The site on this hemerythrin-like domain-containing protein from Myxococcia poses a mixed chemical problem: its helices expose nonpolar side chains among many charged ones. A binder, here an 82-residue minibinder, must cover the former without leaving the latter deprived of both water and partners.

Target sequence: MAHSLQRIRVEDDEREEQMSDEPLMPSEVRRKVLSQHREIEQMLSELEAGVAHLGDGSVDAGQVKRAAYALRGILELHMNFEETHMVPAINDADGFGPERVRHLHSEHADQRRELDRLVDQIREASSADDLKGSVTKLAAMLRKDIEEEERDYVNEKLLRDHIMPSDTFGG

Starting binder: MSSKLLKIFDVQDKLRKIFPDLAEDLKIVNVAPFPDDDDDDDDDDDDDDDDYYLIAFAEDDDEPYIIRITKKEYNKVKKVLQ

Here is the predicted structure of the unmutated complex.
Amino acid sequence: MAHSLQRIRVEDDEREEQMSDEPLMPSEVRRKVLSQHREIEQMLSELEAGVAHLGDGSVDAGQVKRAAYALRGILELHMNFEETHMVPAINDADGFGPERVRHLHSEHADQRRELDRLVDQIREASSADDLKGSVTKLAAMLRKDIEEEERDYVNEKLLRDHIMPSDTFGG
Amino acid sequence: MSSKLLKIFDVQDKLRKIFPDLAEDLKIVNVAPFPDDDDDDDDDDDDDDDDYYLIAFAEDDDEPYIIRITKKEYNKVKKVLQ
């Protein structure tokens, strides 16, 4: 039975999939990626808090699992945003751009694969301890990935607004 | 420690008044800003250039509905969660 009908549903009526009349400036890309990272980190903290409450009856396993599925959906939007806006900015930032882009795509492929694996573990978890262990691994992976991405790509040296070469009369 | 996850679970009826066209069998799990585009409508209430999303699930479904919502709706949610 196909996943495609119920995977991630985004209402299209007020969104135009390719409606950016202007490309985002590199500094805008940096600010938006950082904001997305902060929201992902908040969702991670909420998921961890939910797991901590499994033993006291205020949160059940289904709520924790649904929060993890929601996080996966948000992460897909995040990686799509980066591939749409950050990749071109990184590619054009300097002479190492194409190599950085290849590494970023490879990292996103690894992240999608590991995210799917950990979410599958969360789905199949049958005890609070198993669920806590899987959430702990997911949180550690995502925090590490965010930290490395902010170090390697999402910084002011790489994502900064330049005077375009055609505007510099030499460039 | 009062997390957004716990608060949203307790106030479903109040949240559904903000979203009257949300199908009755969907349960709201989160409502959050998530900036993924920069268009003119995002500047209206000066909360950043964010887009805002509601995340909900049908009963027994493990695939979320991620639904774009207005900044006005998001601000109403914030008031309910205060």

All structures and outcomes below are computed, and none is measured. Each step applies several swaps to the template, the best binder so far.

## Step 1

Our model estimates that K4->M, V29->F, P35->V and D49->G greatly boost binding. On strand 1, F29 extends valine's contact with target R66 to A67 and A70, plausibly burying more nonpolar surface. The loop backbone at V35 hydrogen-bonds to target S35 instead of Q36, and G49 bonds to target K32. Position 4 still only grazes target E46. The binder shifts, and its D36 and D50 form salt bridges with target R31 and K32. No swap is isolated, and all carry forward.

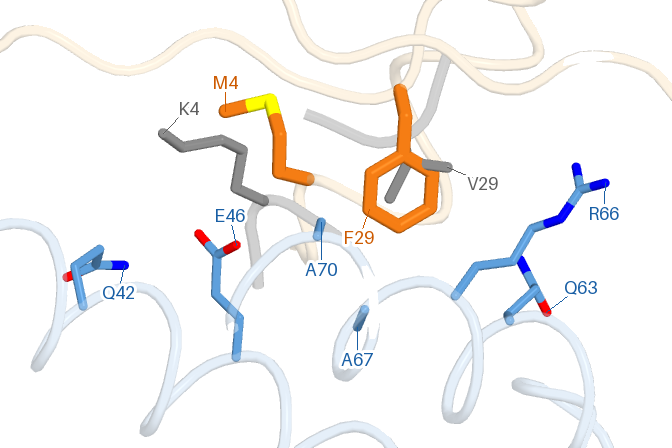
V29->F and K4->M near target E46, R66, A67 and A70, with old side chains gray, new ones orange and target residues blue. Dashes in these pictures mark polar contacts in a single prediction; the text goes by what most predictions agree on, which may be fewer bonds.

## Step 2

Predicted affinity for L6->V, A32->P, I55->L and I67->V: severely compromised. The variant cannot be placed reliably. In the template, strand residues A32 and I55 both meet target I74; proline, lacking a backbone NH, may disrupt this region. The template stays.

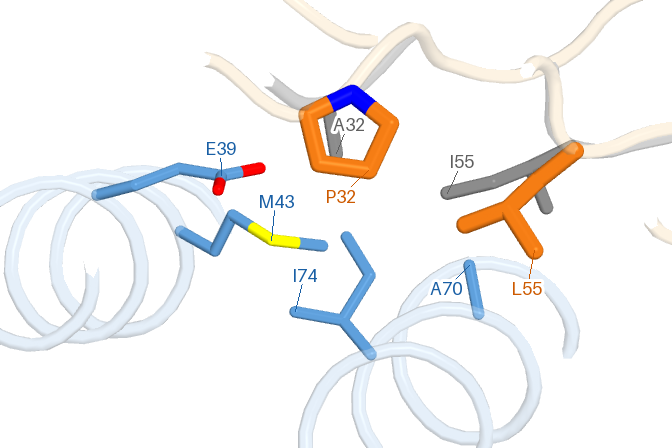
I55->L and A32->P near target E39, M43, A70 and I74.

## Step 3

Should the binder carry S3->F, L6->K and D37->I, its affinity is expected to fall. F3 reaches target G50, but K6 has no stable partner, and loop residue 37 gives up target S35 to merely brush R31. The swaps are dropped.

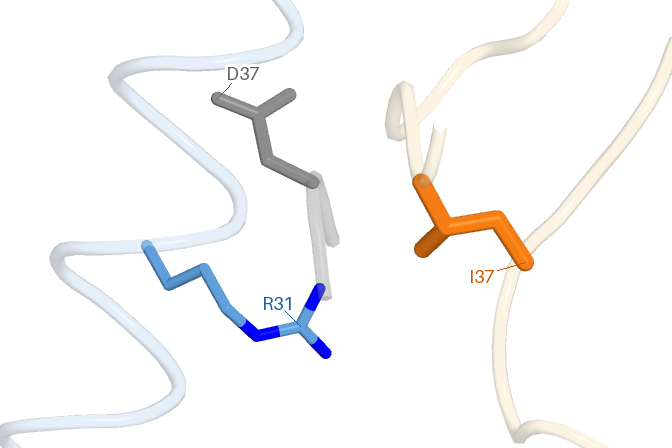
D37->I near target R31, with the old binder superposed on the new pose.

## Step 4

In the V35->P, G49->D, D51->E and D60->N variant, the modelled hold on the target is weaker. Reverting loop positions 35 and 49 removes their backbone hydrogen bonds to target S35 and K32, and puts D49 near target E28, where like charges may repel. The template is kept.

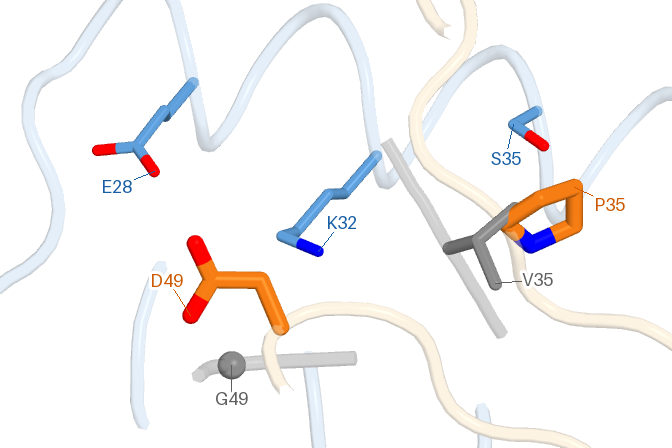
V35->P and G49->D near target E28, K32 and S35.

## Step 5

If L6->I, G49->P, D61->Y and Y65->F are introduced, predicted binding weakens sharply, and the set is discarded. No dependable pose emerges. Proline could distort the loop where G49 bonds to target K32; the other replaced residues touch the target only lightly, and the cause remains unclear.

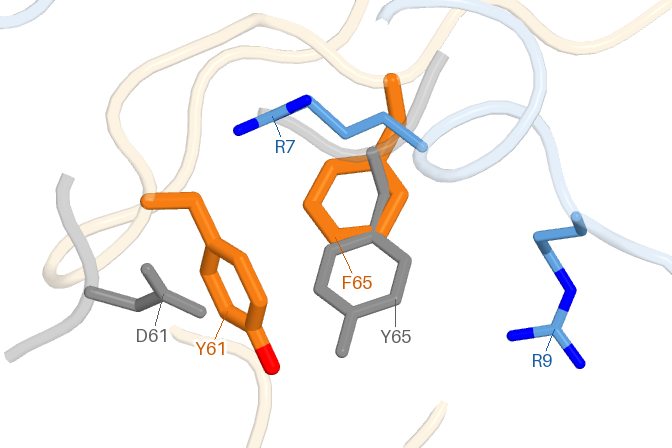
Y65->F and D61->Y near target R7 and R9, overlaid on the template's pose.

## Step 6

With S3->F, L5->M and D62->E, the modelled complex seems more loosely bound. E62 preserves the salt bridge to target R123, and F3 meets target H53. However, helix residue 5 trades packing against target A67 for glancing contacts, and binder A58 loses its backbone bond to target R66. These losses may dominate, and the template stands.

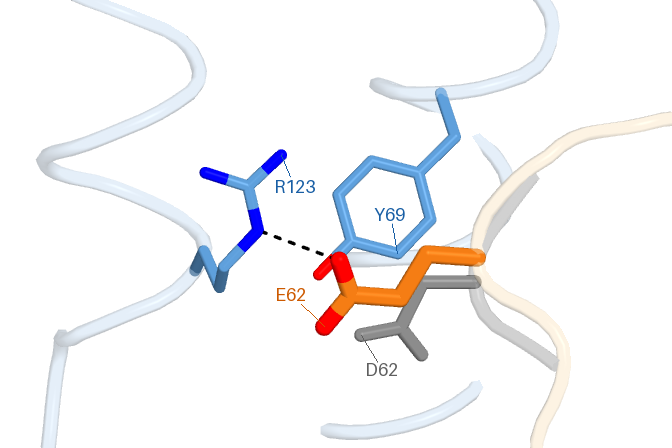
D62->E beside target Y69 and R123.

## Step 7

Our model estimates that D39->E, D51->A, D60->K and P64->S greatly diminish binding, leaving the pose uncertain. Of the replaced residues, only P64 has a steady partner, target Y69. Serine may sacrifice both that packing and loop rigidity. Nothing carries forward.

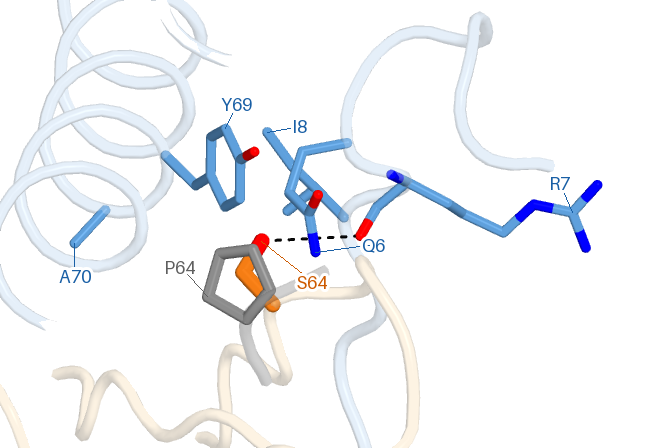
P64->S near target I8, Y69 and A70.

## Step 8

Predicted affinity for V31->Y, I66->Y and I67->K: severely compromised, with no trustworthy placement. On strand 3, I66 lies against target G73. Glycine allows a close approach to the helix, so tyrosine may be too bulky there, though the other swaps could contribute. The template remains.

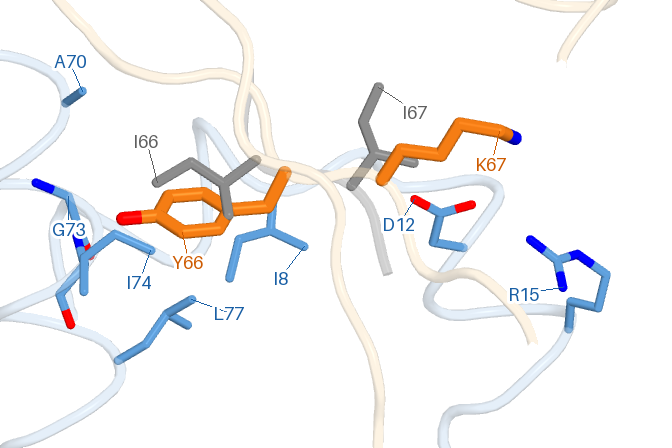
I66->Y and I67->K near target I8, G73 and L77, overlaid on the template's pose.

## Step 9

Should the binder carry A32->L, P33->N, G49->E and I67->Y, its computed affinity holds about steady. L32 keeps target I74 and exchanges E39 for M43. Y67 lies along target L5, Q6 and R7, and strand 3 gains backbone pairing with that segment. Losing the bonds from binder positions 49 and 50 to target K32 may offset these gains. The swaps are not adopted.

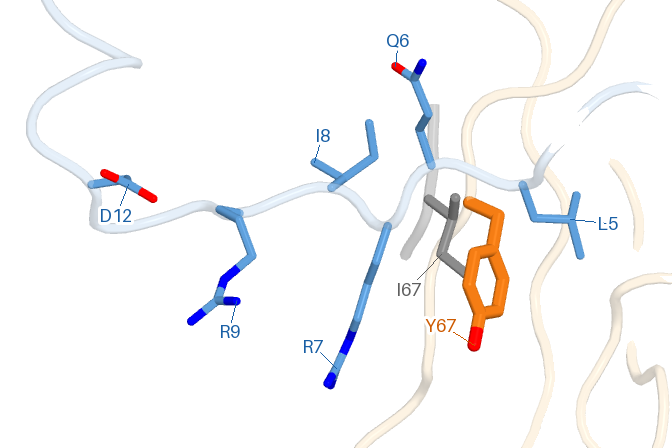
I67->Y beside target L5, Q6, R7 and I8.

## Step 10

In the I55->A, F57->L and D61->K variant, the predicted hold is far weaker, and the pose is unresolved. In the template, I55 and F57 on strand 2 together cover target R66, Y69, A70 and I74. Smaller side chains probably leave this patch underfilled. The set is rejected.

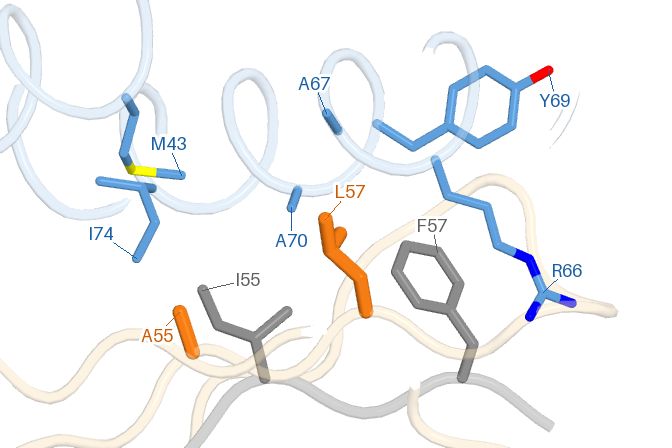
F57->L and I55->A near target R66, Y69, A70 and I74, overlaid on the template's pose.

## Step 11

If M4->K, A32->V and D51->E are introduced, predicted binding improves greatly. V32 retains alanine's partners, target E39 and I74; its branched side chain suits a strand and may fill the space better. E51 newly grazes target Q18, while K4, like methionine, skims target E46. The pose shifts, adding a backbone bond from binder D48 to target K32 and packing of binder Y65 against target I8. Credit cannot be divided, and this variant becomes the template.

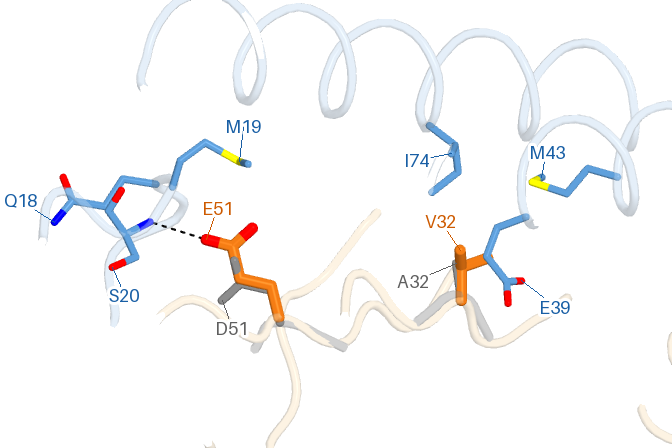
A32->V and D51->E near target Q18, E39, M43 and I74.

## Step 12

With D21->E, D37->I and R68->K, the modelled complex seems about as tightly bound. I37 keeps target S35 and adds L34 and R31, bonding to the latter's backbone. In apparent compensation, binder residue 68 loses its bond to target Q18, and binder E63 its salt bridge to target R123. The template is unchanged.

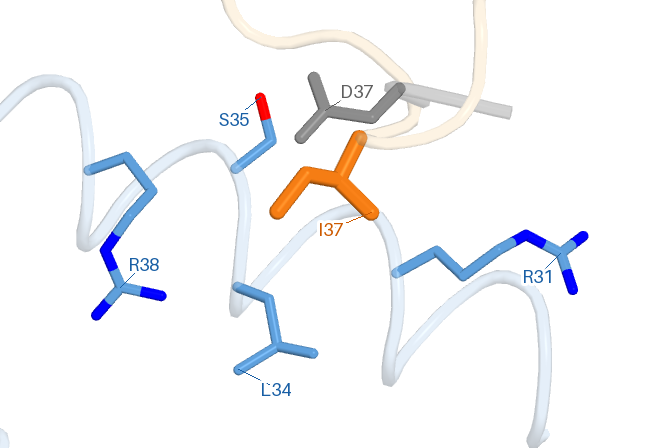
D37->I beside target R31, L34 and S35.

## Step 13

Our model estimates that F34->Y, D36->S and R68->M diminish binding. On strand 1, Y34 bonds to the backbone of target I74 but loses phenylalanine's packing against L77 and H78, suggesting a poorer fit. S36 forfeits the salt bridge to target R31, and M68 the bond to target Q18. None is retained.

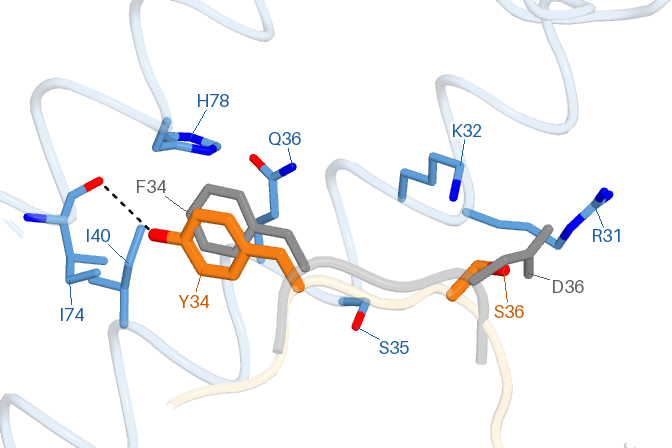
F34->Y and D36->S near target R31, K32, Q36, I74 and H78.

## Step 14

Predicted affinity for N30->M, E51->D and P64->G: compromised. M30 gains target M43, but D51 no longer reaches target Q18, and G64 abandons target Y69 and A70. Binder A58 and E63 also lose their bonds to target R66 and R123, perhaps because glycine loosens the loop. The template stays.

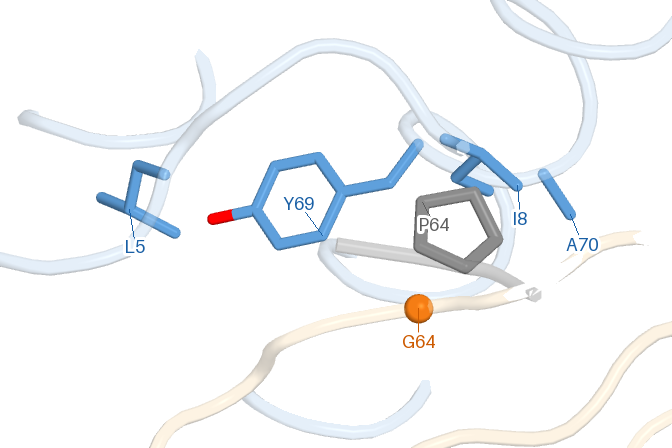
P64->G near target L5, I8, Y69 and A70.

## Step 15

Should the binder carry V35->R, F57->E and I67->L, its affinity is expected to fall steeply. R35 keeps the backbone bond to target S35, and position 67 remains peripheral. E57 forms a salt bridge with target R66 but uncovers Y69 and A70, so charge pairing seems a poor substitute for the ring. The swaps are dropped.

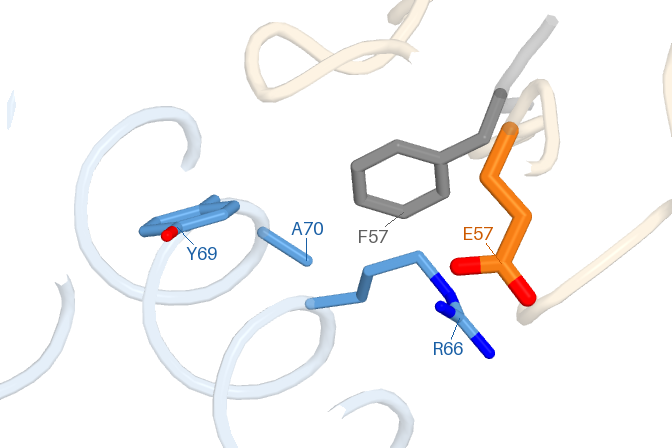
F57->E beside target R66, Y69 and A70.

## Step 16

In the D21->N, P33->K, F34->M and Y53->H variant, the computed hold is far weaker. M34 and H53 keep their predecessors' partners, including target L77, so these contacts do not explain the drop. K33 loosens against target E39, and the shifted binder loses bonds to target K32 and R123, which may matter. The template stands.

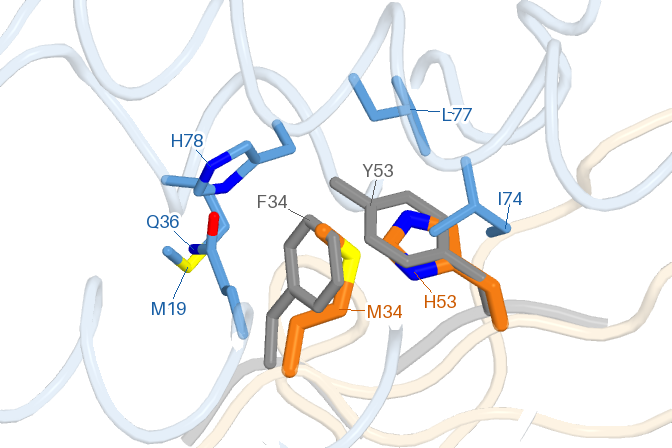
F34->M and Y53->H near target Q36, I74, L77 and H78.

## Step 17

If V32->N, D38->W, I67->L and R68->Y are introduced, predicted binding weakens greatly. Polar N32 leaves target E39 and I74, W38 loses the salt bridge to target R31, and Y68 the bond to target Q18. The binder moves, and new contacts, including L67 against target H3 and L5, apparently cannot compensate. The set is discarded.

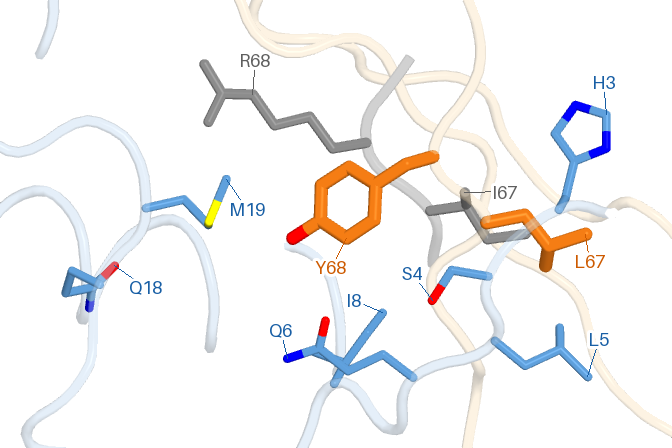
R68->Y and I67->L near target H3, L5, Q6 and Q18.

## The resulting design

The best design comes from step 11 and is predicted to bind far better than the start, through a confidently modelled interface. It carries V29->F, A32->V, P35->V, D49->G and D51->E.

Final binder: MSSKLLKIFDVQDKLRKIFPDLAEDLKIFNVVPFVDDDDDDDDDDDDDGDEYYLIAFAEDDDEPYIIRITKKEYNKVKKVLQ

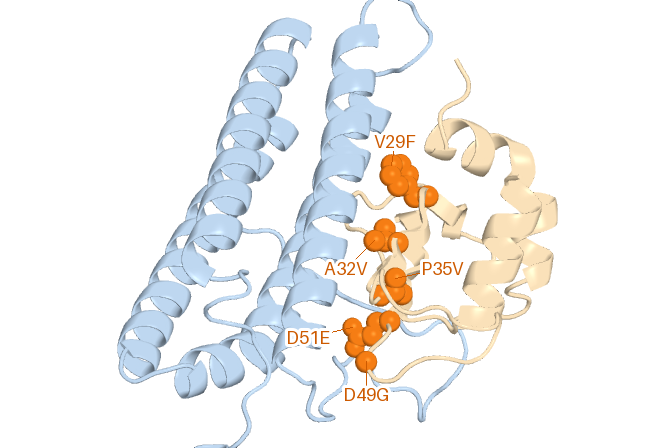
The final complex, with the target pale blue, the binder pale orange and side chains that differ from the start as orange spheres.

## What the target wants

Because swaps come in groups, individual preferences are inferred. The predictions favor a nonpolar sheet face against the target helix from R66 to H78: phenylalanine at binder positions 29, 34 and 57, tyrosine at 53, and branched aliphatic side chains at 32, 55 and 66, with proline at 64 in the adjoining loop.

Around this core, they favor acidic loop residues facing basic ones: binder D36 and D38 with target R31, binder D50 with target K32, and binder D62 and E63 with target R66, R72 and R123. Backbone hydrogen bonds to target K32, S35 and R66 complete the rim.

They disfavor sets that shrink binder positions 55 and 57, charge 57, replace F34 or P64, enlarge 66, put proline or asparagine at 32, or place an acid close to target E28. Extra peripheral contacts bring no predicted gain where established bonds are lost in exchange.